# Nanobody mutations against a YCII-related domain-containing protein

The starting design is a nanobody (VHH) that sits against a YCII-related domain-containing protein, mainly through CDR3.

Target: MTQYLLAVHHSEDDETPSPDEMQKAYRQVDEFNKELQASGAWVFAGGLHPPSSATVVRSQGGDVLTTDGPFAETKEQLGGFWIIEVADLDAALSWAGKASAACMGPVEVRPFQEEPDA

Starting design: QVQLQESGGGLVQAGGSLRLSCAASGSTDNIALYGWYRQAPGKEREFVATINNRGRTYYADSVKGRFTISRDNAKNTVYLQMNSLKPEDTAVYYCAVVARSERSFFGYDLYWGQGTQVTVSS

Predicted complex (target, then binder):
């Protein structure tokens, strides 16, 4: 079993969804979350505050430097994510397809590294 | 968070007119779209009209040519001018706002008013 990140990204270029599209997305994600939980693959999920709420912290030469905003100033930014635990990448991609359909947006799939000796 | 208050509903005879207003308050700087929806007894809520930040409007086929959506950005208020009203227009009318999100999972948040009753008598 391997853990995978399913990350939702939003673009500044996306059209504003209608209220109907918003309501549909809310229902679809709720149903997806229930299906994922019932399957036993659910580890964690969460939405993030907008990129304007981000801060980047760097340790440089013994100093700690902080910069307001996201790590990279791009049109596409992380909006939220699931962490799932499944047998392999094929299973993760199957779930990611459902997640993308539910949230009506692209979902990035990325495997977690296995922890070194604890 | 956005709070919405509708007004202007009431009883009107067929062929008459009403103007609905919806005032938005709270975190209004991120509003991207206003909408009007309606729900008649025993029916699902249906789309009536939307207007976005650029002033583009969309209407349900059943109201085109009779209803006009507009907004006053200085007052954070959206309006629905309803002309040539028919008994079929009888419903609770809801204001909707789509705003850029504090919940960026979807990128937007959706807010609803509590509704205002419009009754069109024959």
């Amino acid at each position: 079993m391997t853990q995978y990140l399913l990350a939702v990204h939003h673009s500044e270029d996306d059209e504003t969804p209608s209220p109907d599209e918003m309501q549909k997305a809310y229902r679809q994600v709720d149903e997806f979350n229930k299906e994922l939980q019932a399957s036993g693959a659910w580890v964690f999920a969460g939405g993030l505050h907008p990129p304007s709420s981000a801060t980047v912290v760097r340790s440089q030469g013994g100093d700690v430097l902080t910069t307001d905003g996201p790590f990279a100033e791009t049109k596409e930014q992380l909006g939220g994510f699931w962490i799932i635990e499944v047998a392999d990448l094929d299973a993760a991609l199957s779930w990611a397809g459902k997640a993308s359909a539910a949230c009506m947006g692209p979902v990035e799939v990325r495997p977690f590294q296995e922890e070194p000796d604890a | 968070q956005v709070q919405l208050q509708e007004s202007g509903g009431g009883l009107v005879q067929a062929g008459g007119s009403l103007r609905l207003s919806c005032a938005a308050s709270g975190s209004t700087d991120n509003i991207a779209l206003y909408g009007w929806y309606r729900q008649a007894p025993g029916k699902e809520r249906e789309f009536v009209a939307t207007i976005n930040n650029r002033g583009r409007t969309y209407y349900a086929d059943s109201v085109k040519g009779r209803f006009t959506i507009s907004r006053d950005n200085a007052k954070n208020t959206v309006y629905l001018q309803m002309n040539s009203l028919k008994p079929e227009d009888t419903a609770v009318y809801y204001c909707a706002v789509v705003a850029r999100s504090e919940r960026s999972f979807f990128g937007y948040d959706l807010y609803w008013g509590q509704g205002t009753q419009v009754t069109v008598s024959s």

Numbering is sequential along each chain, and residues belong to the binder unless labelled as the target's. In CDR3, F105 lies on the target's strands, F106 and L110 meet the helix around target Y26, and the backbone hydrogen-bonds to target H10. L33 in CDR1, V98 in CDR3 and framework Y37 and W112 gather around target P19.

All structures and outcomes here come from comparing computed models, with nothing measured. Each step mutates the current lead, initially the starting design.

## R103G/Y108W

R103 grazes target Y26 and L48, while Y108 packs against target T16, P17 and M22. With R103G/Y108W, the complex is predicted to be more stable, and this becomes the current lead. W108 keeps those partners, G103 makes little contact, and V98 gains target P17. The larger ring may cover this patch better, though glycine's flexibility could also contribute.

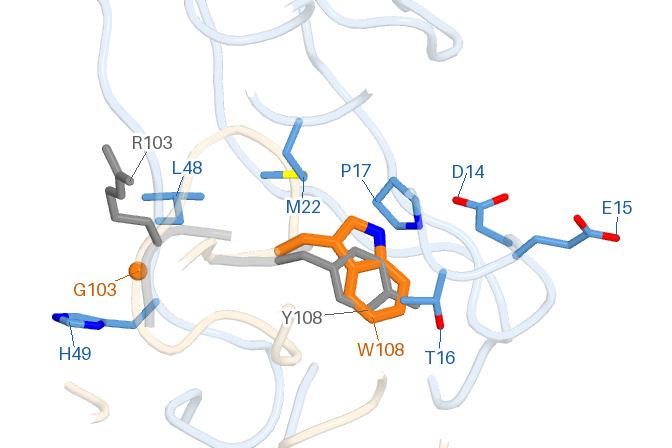
Y108W and R103G near target T16, P17, M22 and L48, with old side chains gray, new ones orange and target residues blue. In every panel, a dashed line is a polar contact in that particular model; a bond that most other predictions lack is treated as absent in the text.

## E102F/S104P/F106L

The E102 backbone hydrogen-bonds to target H49, S104 makes little contact, and F106 packs against target A25, Y26, V29 and C103. In the model, these mutations make the binder stickier, and all carry forward.

F102 packs against target H10, E12, P50 and P51, and L106 keeps the same partners. The P104 backbone bonds to target H10 as F105 loses that bond, and R100 gains a salt bridge with target D14. Added ring packing and a stiffer loop are plausible reasons.

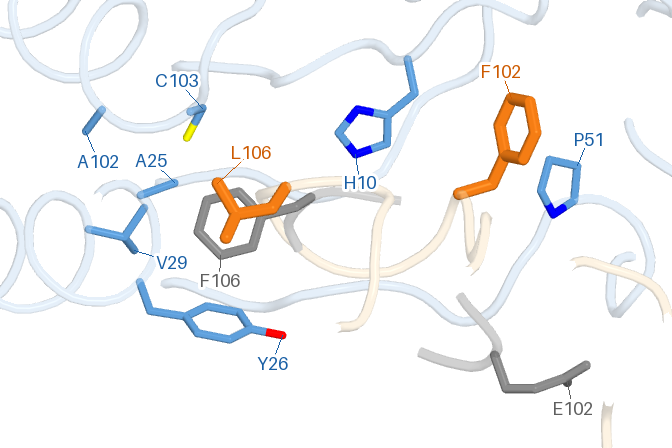
F106L and E102F near target H10, Y26, V29 and P51.

## G103W/F105L/G107Y

G103 brushes the target, F105 packs against target V29, G80, F81 and W82, and the G107 backbone bonds to target H10. The variant is predicted to perform far worse than the current lead. No reliable pose emerges, but replacing two glycines with rings may crowd the loop.

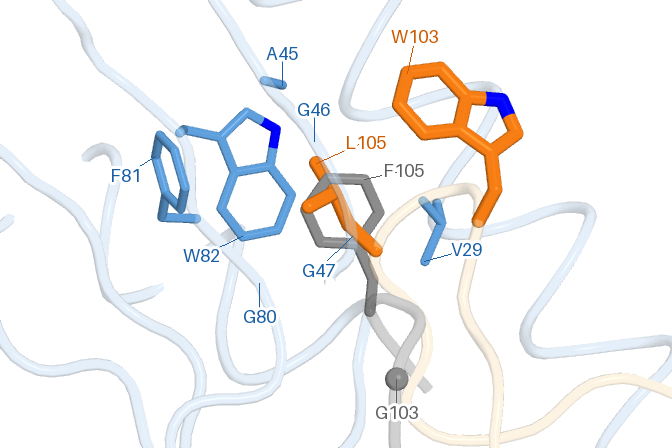
F105L and G103W near target V29, F81 and W82.

## W108L/D109V

W108 covers target D14 through P17 and M22, while D109 skims target M22 and Y26. Introducing W108L/D109V greatly weakens predicted binding. The pose is uncertain, though leucine probably cannot cover the same broad patch.

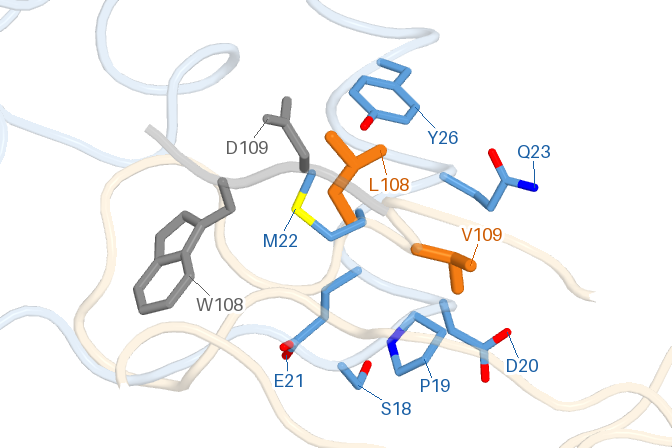
W108L and D109V laid onto the earlier design's pose, near target P19, M22 and Y26.

## P104S/F105W/G107Y

P104 and G107 bond to target H10 through their backbones, and F105 rests against target W82 and its neighbours. With these mutations, the complex is expected to be much less stable. W105 gains a backbone bond to target H10, but S104 and Y107 lose theirs, and the R100 salt bridge disappears. The larger rings may displace the loop.

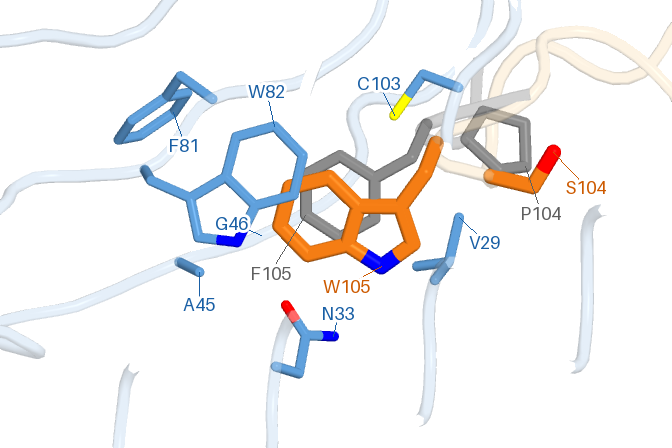
F105W and P104S near target V29, A45 and W82.

## A32S/G107V

A32 in CDR1 packs against target T16, and G107 bonds to target H10. The modelled binder is less sticky with A32S/G107V. S32 keeps its contact, whereas V107 trades the hydrogen bond for packing and R100 loses its salt bridge. This suggests that a side chain at 107 holds the backbone away from the histidine.

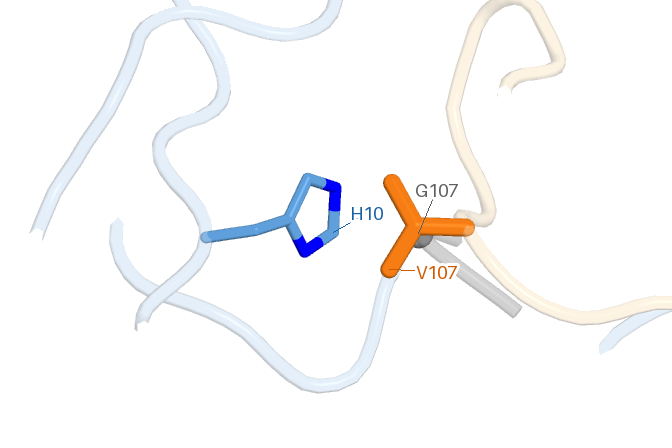
G107V beside target H10.

## F102M/L106G/L110T

F102 touches target H10, E12, P50 and P51, L106 lies against the helix at target Y26, and L110 packs against target P19, M22, Q23 and Y26. This variant performs far worse than the current lead in prediction. It has no dependable pose, plausibly because three hydrophobic contacts are reduced at once.

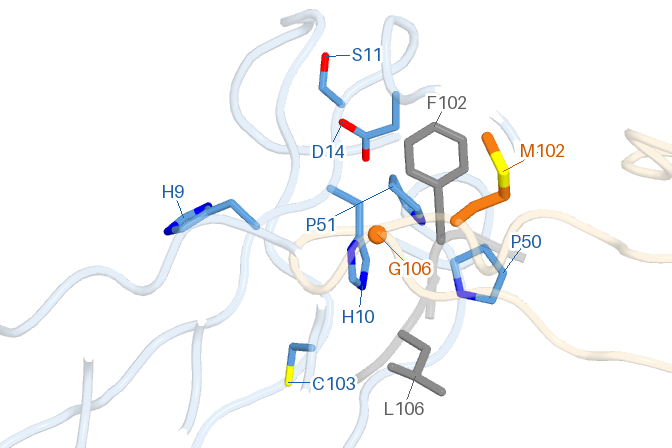
F102M and L106G laid onto the earlier design's pose, near target H10, P50 and C103.

## V98A/P104S/L110P

V98 packs against target T16, P17, P19 and M22, while the P104 and L110 backbones bond to target H10 and Y26, respectively. Once the mutations are introduced, predicted binding falls sharply. The pose is unresolved, but alanine offers less packing surface and proline lacks a backbone NH to donate.

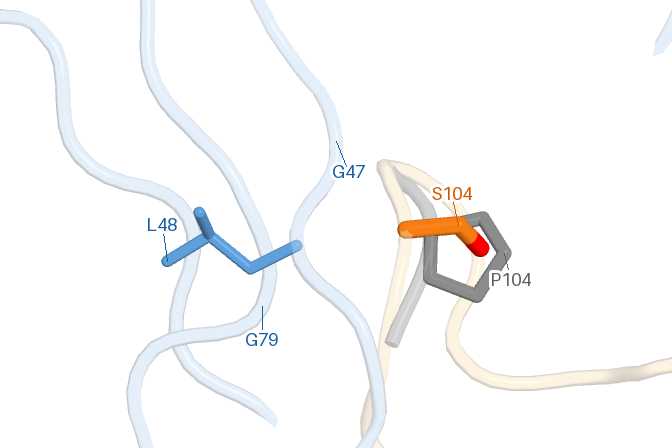
P104S near target G47, L48 and G79.

## N30S/Y58E/F102W

N30 in CDR1 and Y58 in CDR2 make no steady contact, while F102 sits between target H10, E12, P50 and P51. With all three mutations, the complex is predicted to be more stable, and this becomes the current lead.

W102 keeps those partners and adds target S11 and Q77, while S30 and E58 remain off the interface. The broader ring is the likeliest explanation, although it is not tested alone.

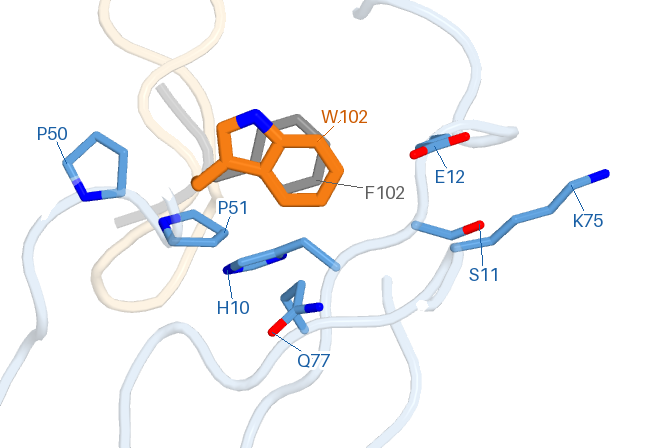
F102W among target H10, S11, E12, P50, P51 and Q77.

## A32L/L106N/D109S

A32 touches target T16, L106 packs against target A25, Y26, V29 and C103, and D109 makes only slight contact. These mutations render the modelled binder far less sticky. L32 and S109 change little, but N106 exchanges its packing for a backbone bond to target H10, and the R100 salt bridge is lost. A polar amide probably suits this hydrophobic patch poorly.

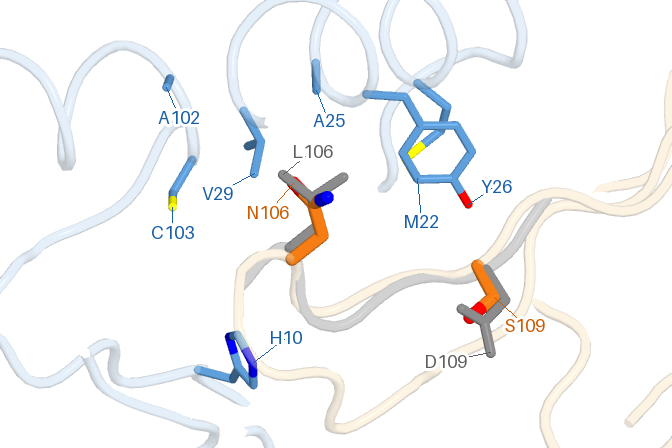
L106N and D109S near target M22, Y26, V29 and C103.

## F105M/G107R/D109A

F105 packs against target V29, F81, W82 and C103, G107 bonds to target H10, and D109 is peripheral. The variant is expected to perform far worse than the current lead. R107 forms a salt bridge with target D14, but R100 loses its own. M105 loses target F81 and C103, and W102 loses target S11 and E12. The new charge pair apparently just replaces the old one while packing shifts.

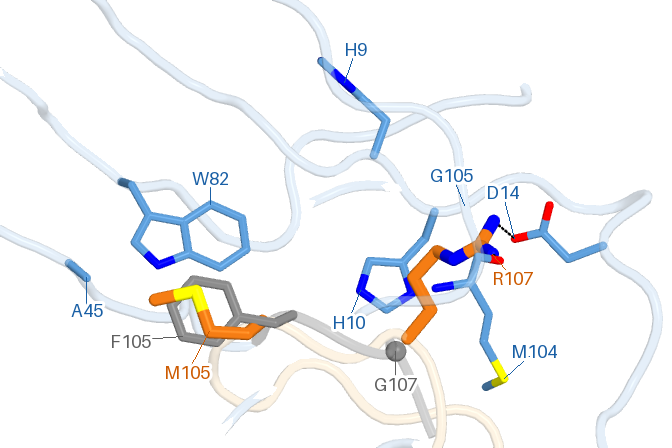
F105M and G107R near target H10, D14, A45 and W82.

## G103Y/P104S/L106F

G103 grazes the target and L106 meets its helix. P104 packs against target G47, and its backbone bonds to target H10 and G80. Introducing these mutations markedly weakens predicted binding. F106 keeps leucine's partners, but S104 loses both bonds and W102 loses target H10, P51 and Q77. Since earlier leads accommodate F106, an altered turn at 103 and 104 is the likelier cause.

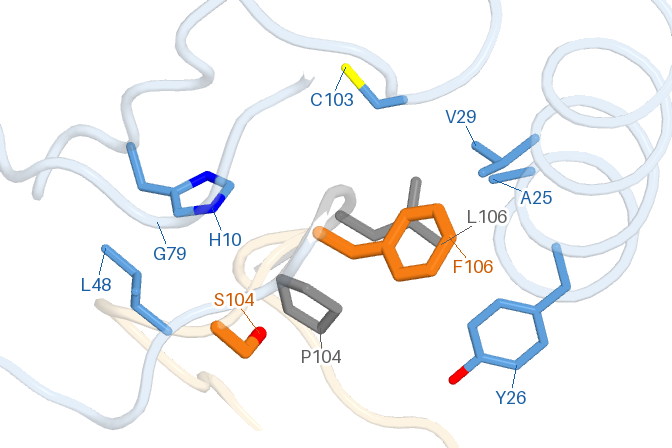
L106F and P104S near target H10, Y26, V29 and L48.

## G103N/L106E

G103 has little contact, and L106 lies on target A25, Y26, V29 and C103. With G103N/L106E, the computed complex is far less stable. N103 gains a backbone bond to target H10 as G107 loses one, and E106 leaves target A25 and C103. Placing a charge on this nonpolar patch is probably costly.

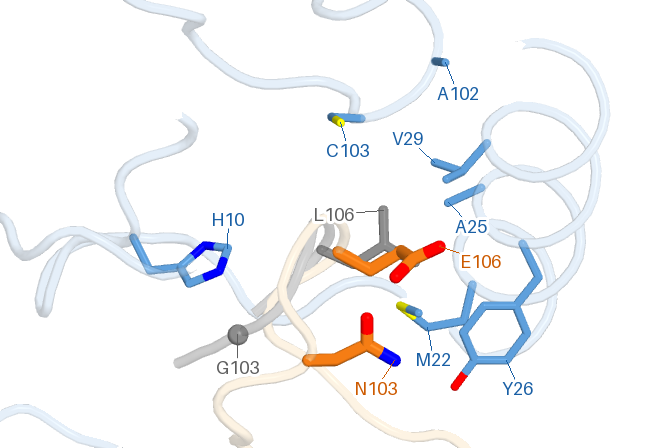
L106E and G103N near target H10, M22, Y26 and V29.

## S101G/L110P

S101 brushes target P50, while L110 packs along the helix and bonds to target Y26. In the model, S101G/L110P makes the binder much less sticky. As with the earlier L110P variant, no convincing pose forms, suggesting that proline disrupts the backbone here.

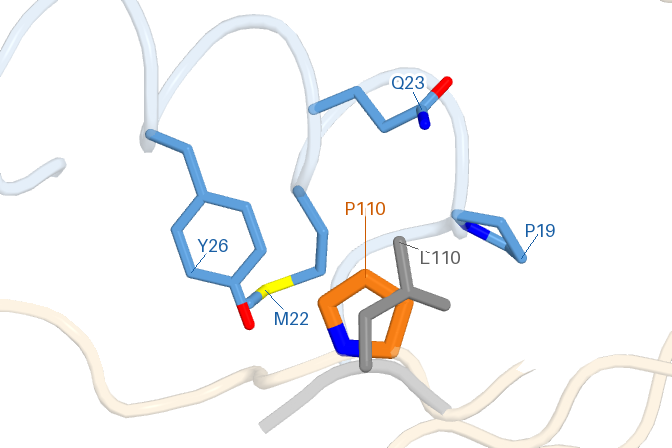
L110P laid onto the earlier design's pose, near target P19, M22, Q23 and Y26.

## S101G/G103H/W108S

S101 and G103 make only light contact, whereas W108 covers target D14, T16, P17 and M22. The variant's predicted performance is far below that of the current lead. S108 hardly reaches the target, and W102 loses target S11 and E12. Removing the large ring probably leaves this target loop unsupported.

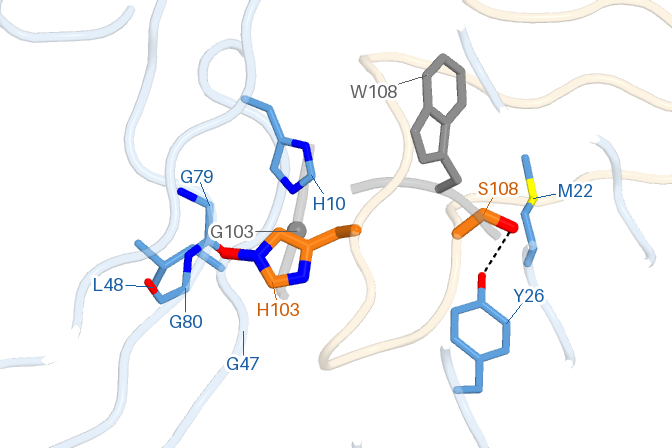
W108S and G103H near target H10, M22 and Y26.

## P104R/G107K/D109E

P104 bonds to target H10 and G80, G107 bonds to target H10, and D109 skims the helix. When these mutations are introduced, predicted binding is greatly weakened. K107 pairs with target D14 and E109 bonds to target Y26, but the backbone bonds at 104 and 107 vanish, along with the R100 salt bridge. The new polar contacts apparently cannot compensate.

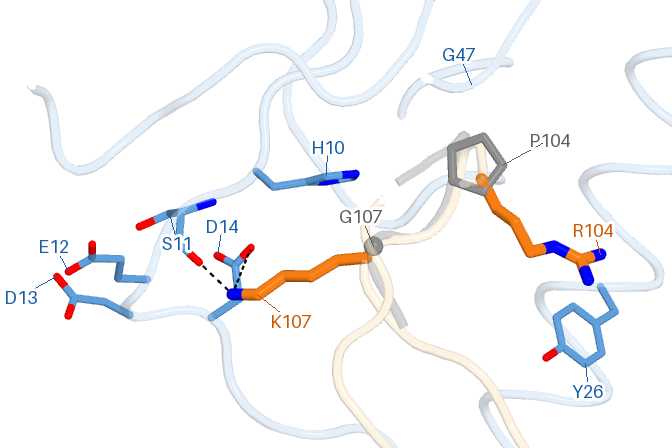
P104R and G107K near target H10, D14, Y26 and G47.

## E58N/W102E/W108F

E58 is off the interface, W102 spans target H10 through E12, P50, P51 and Q77, and W108 covers the patch around target P17. With these mutations, the complex is expected to be far less stable. E102 packs only against target H49 and P50, F108 loses target D14, and R100 loses its salt bridge. Reduced aromatic coverage is the likely reason.

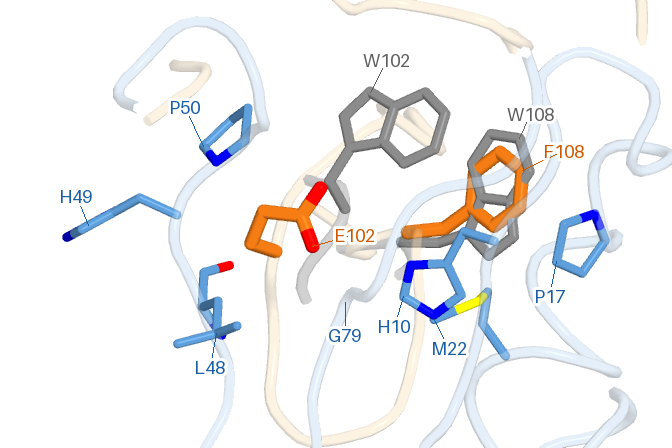
W102E and W108F, with the old binder laid onto the new pose, near target H10, P17, M22 and P50.

## G103L/F105R/L106T

G103 lightly touches the target, while F105 and L106 both pack against target V29 and C103. These mutations leave the modelled binder far less sticky. No trustworthy pose results, but charged and polar side chains probably suit this hydrophobic surface poorly.

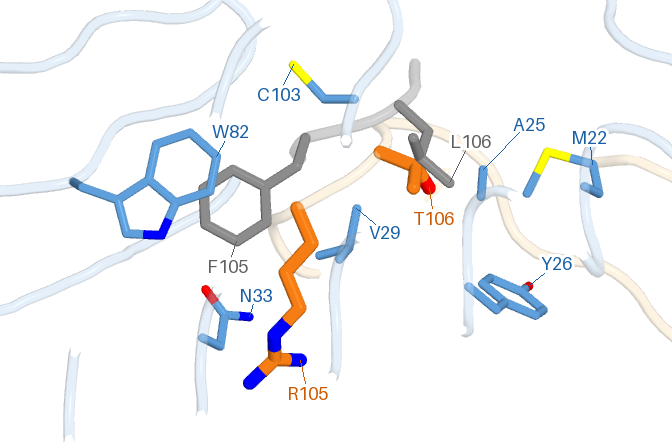
L106T and F105R near target Y26, V29, W82 and C103.

## What this target wants from a binder

The best design carries N30S/Y58E/E102W/R103G/S104P/F106L/Y108W relative to the start. It has a confidently modelled interface and is predicted to bind far better.

Final design: QVQLQESGGGLVQAGGSLRLSCAASGSTDSIALYGWYRQAPGKEREFVATINNRGRTEYADSVKGRFTISRDNAKNTVYLQMNSLKPEDTAVYYCAVVARSWGPFLGWDLYWGQGTQVTVSS

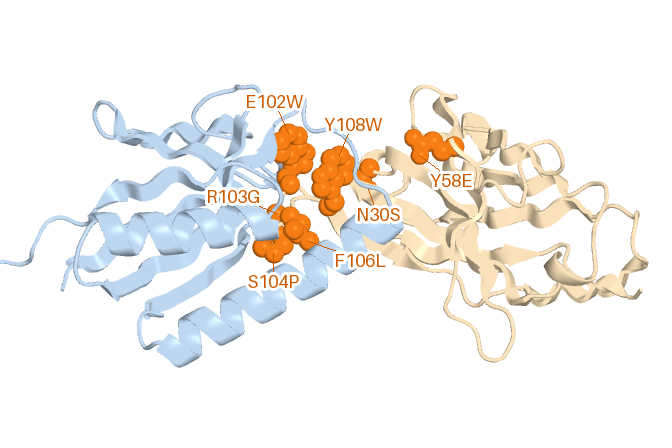
The final complex, with the target pale blue, the binder pale orange and side chains that differ from the start as orange spheres.

Because mutations come in groups, preferences at single positions are inferences. The predictions favor tryptophan at 102, between target H10 and P51, and at 108, over target T16, P17 and M22. They favor phenylalanine at 105 against target W82, and hydrophobic side chains at 98, 106 and 110 along the helix from target P19 to V29. L33, Y37, A96 and W112 complete the packing around target P19.

Loop shape also appears to matter. The models favor glycine at 103, proline at 104 and glycine at 107, with the last two bonding to target H10 through the backbone and R100 pairing with target D14. They argue against side chains at 107, polar or charged residues at 105 and 106, proline at 110, and shrinking either tryptophan.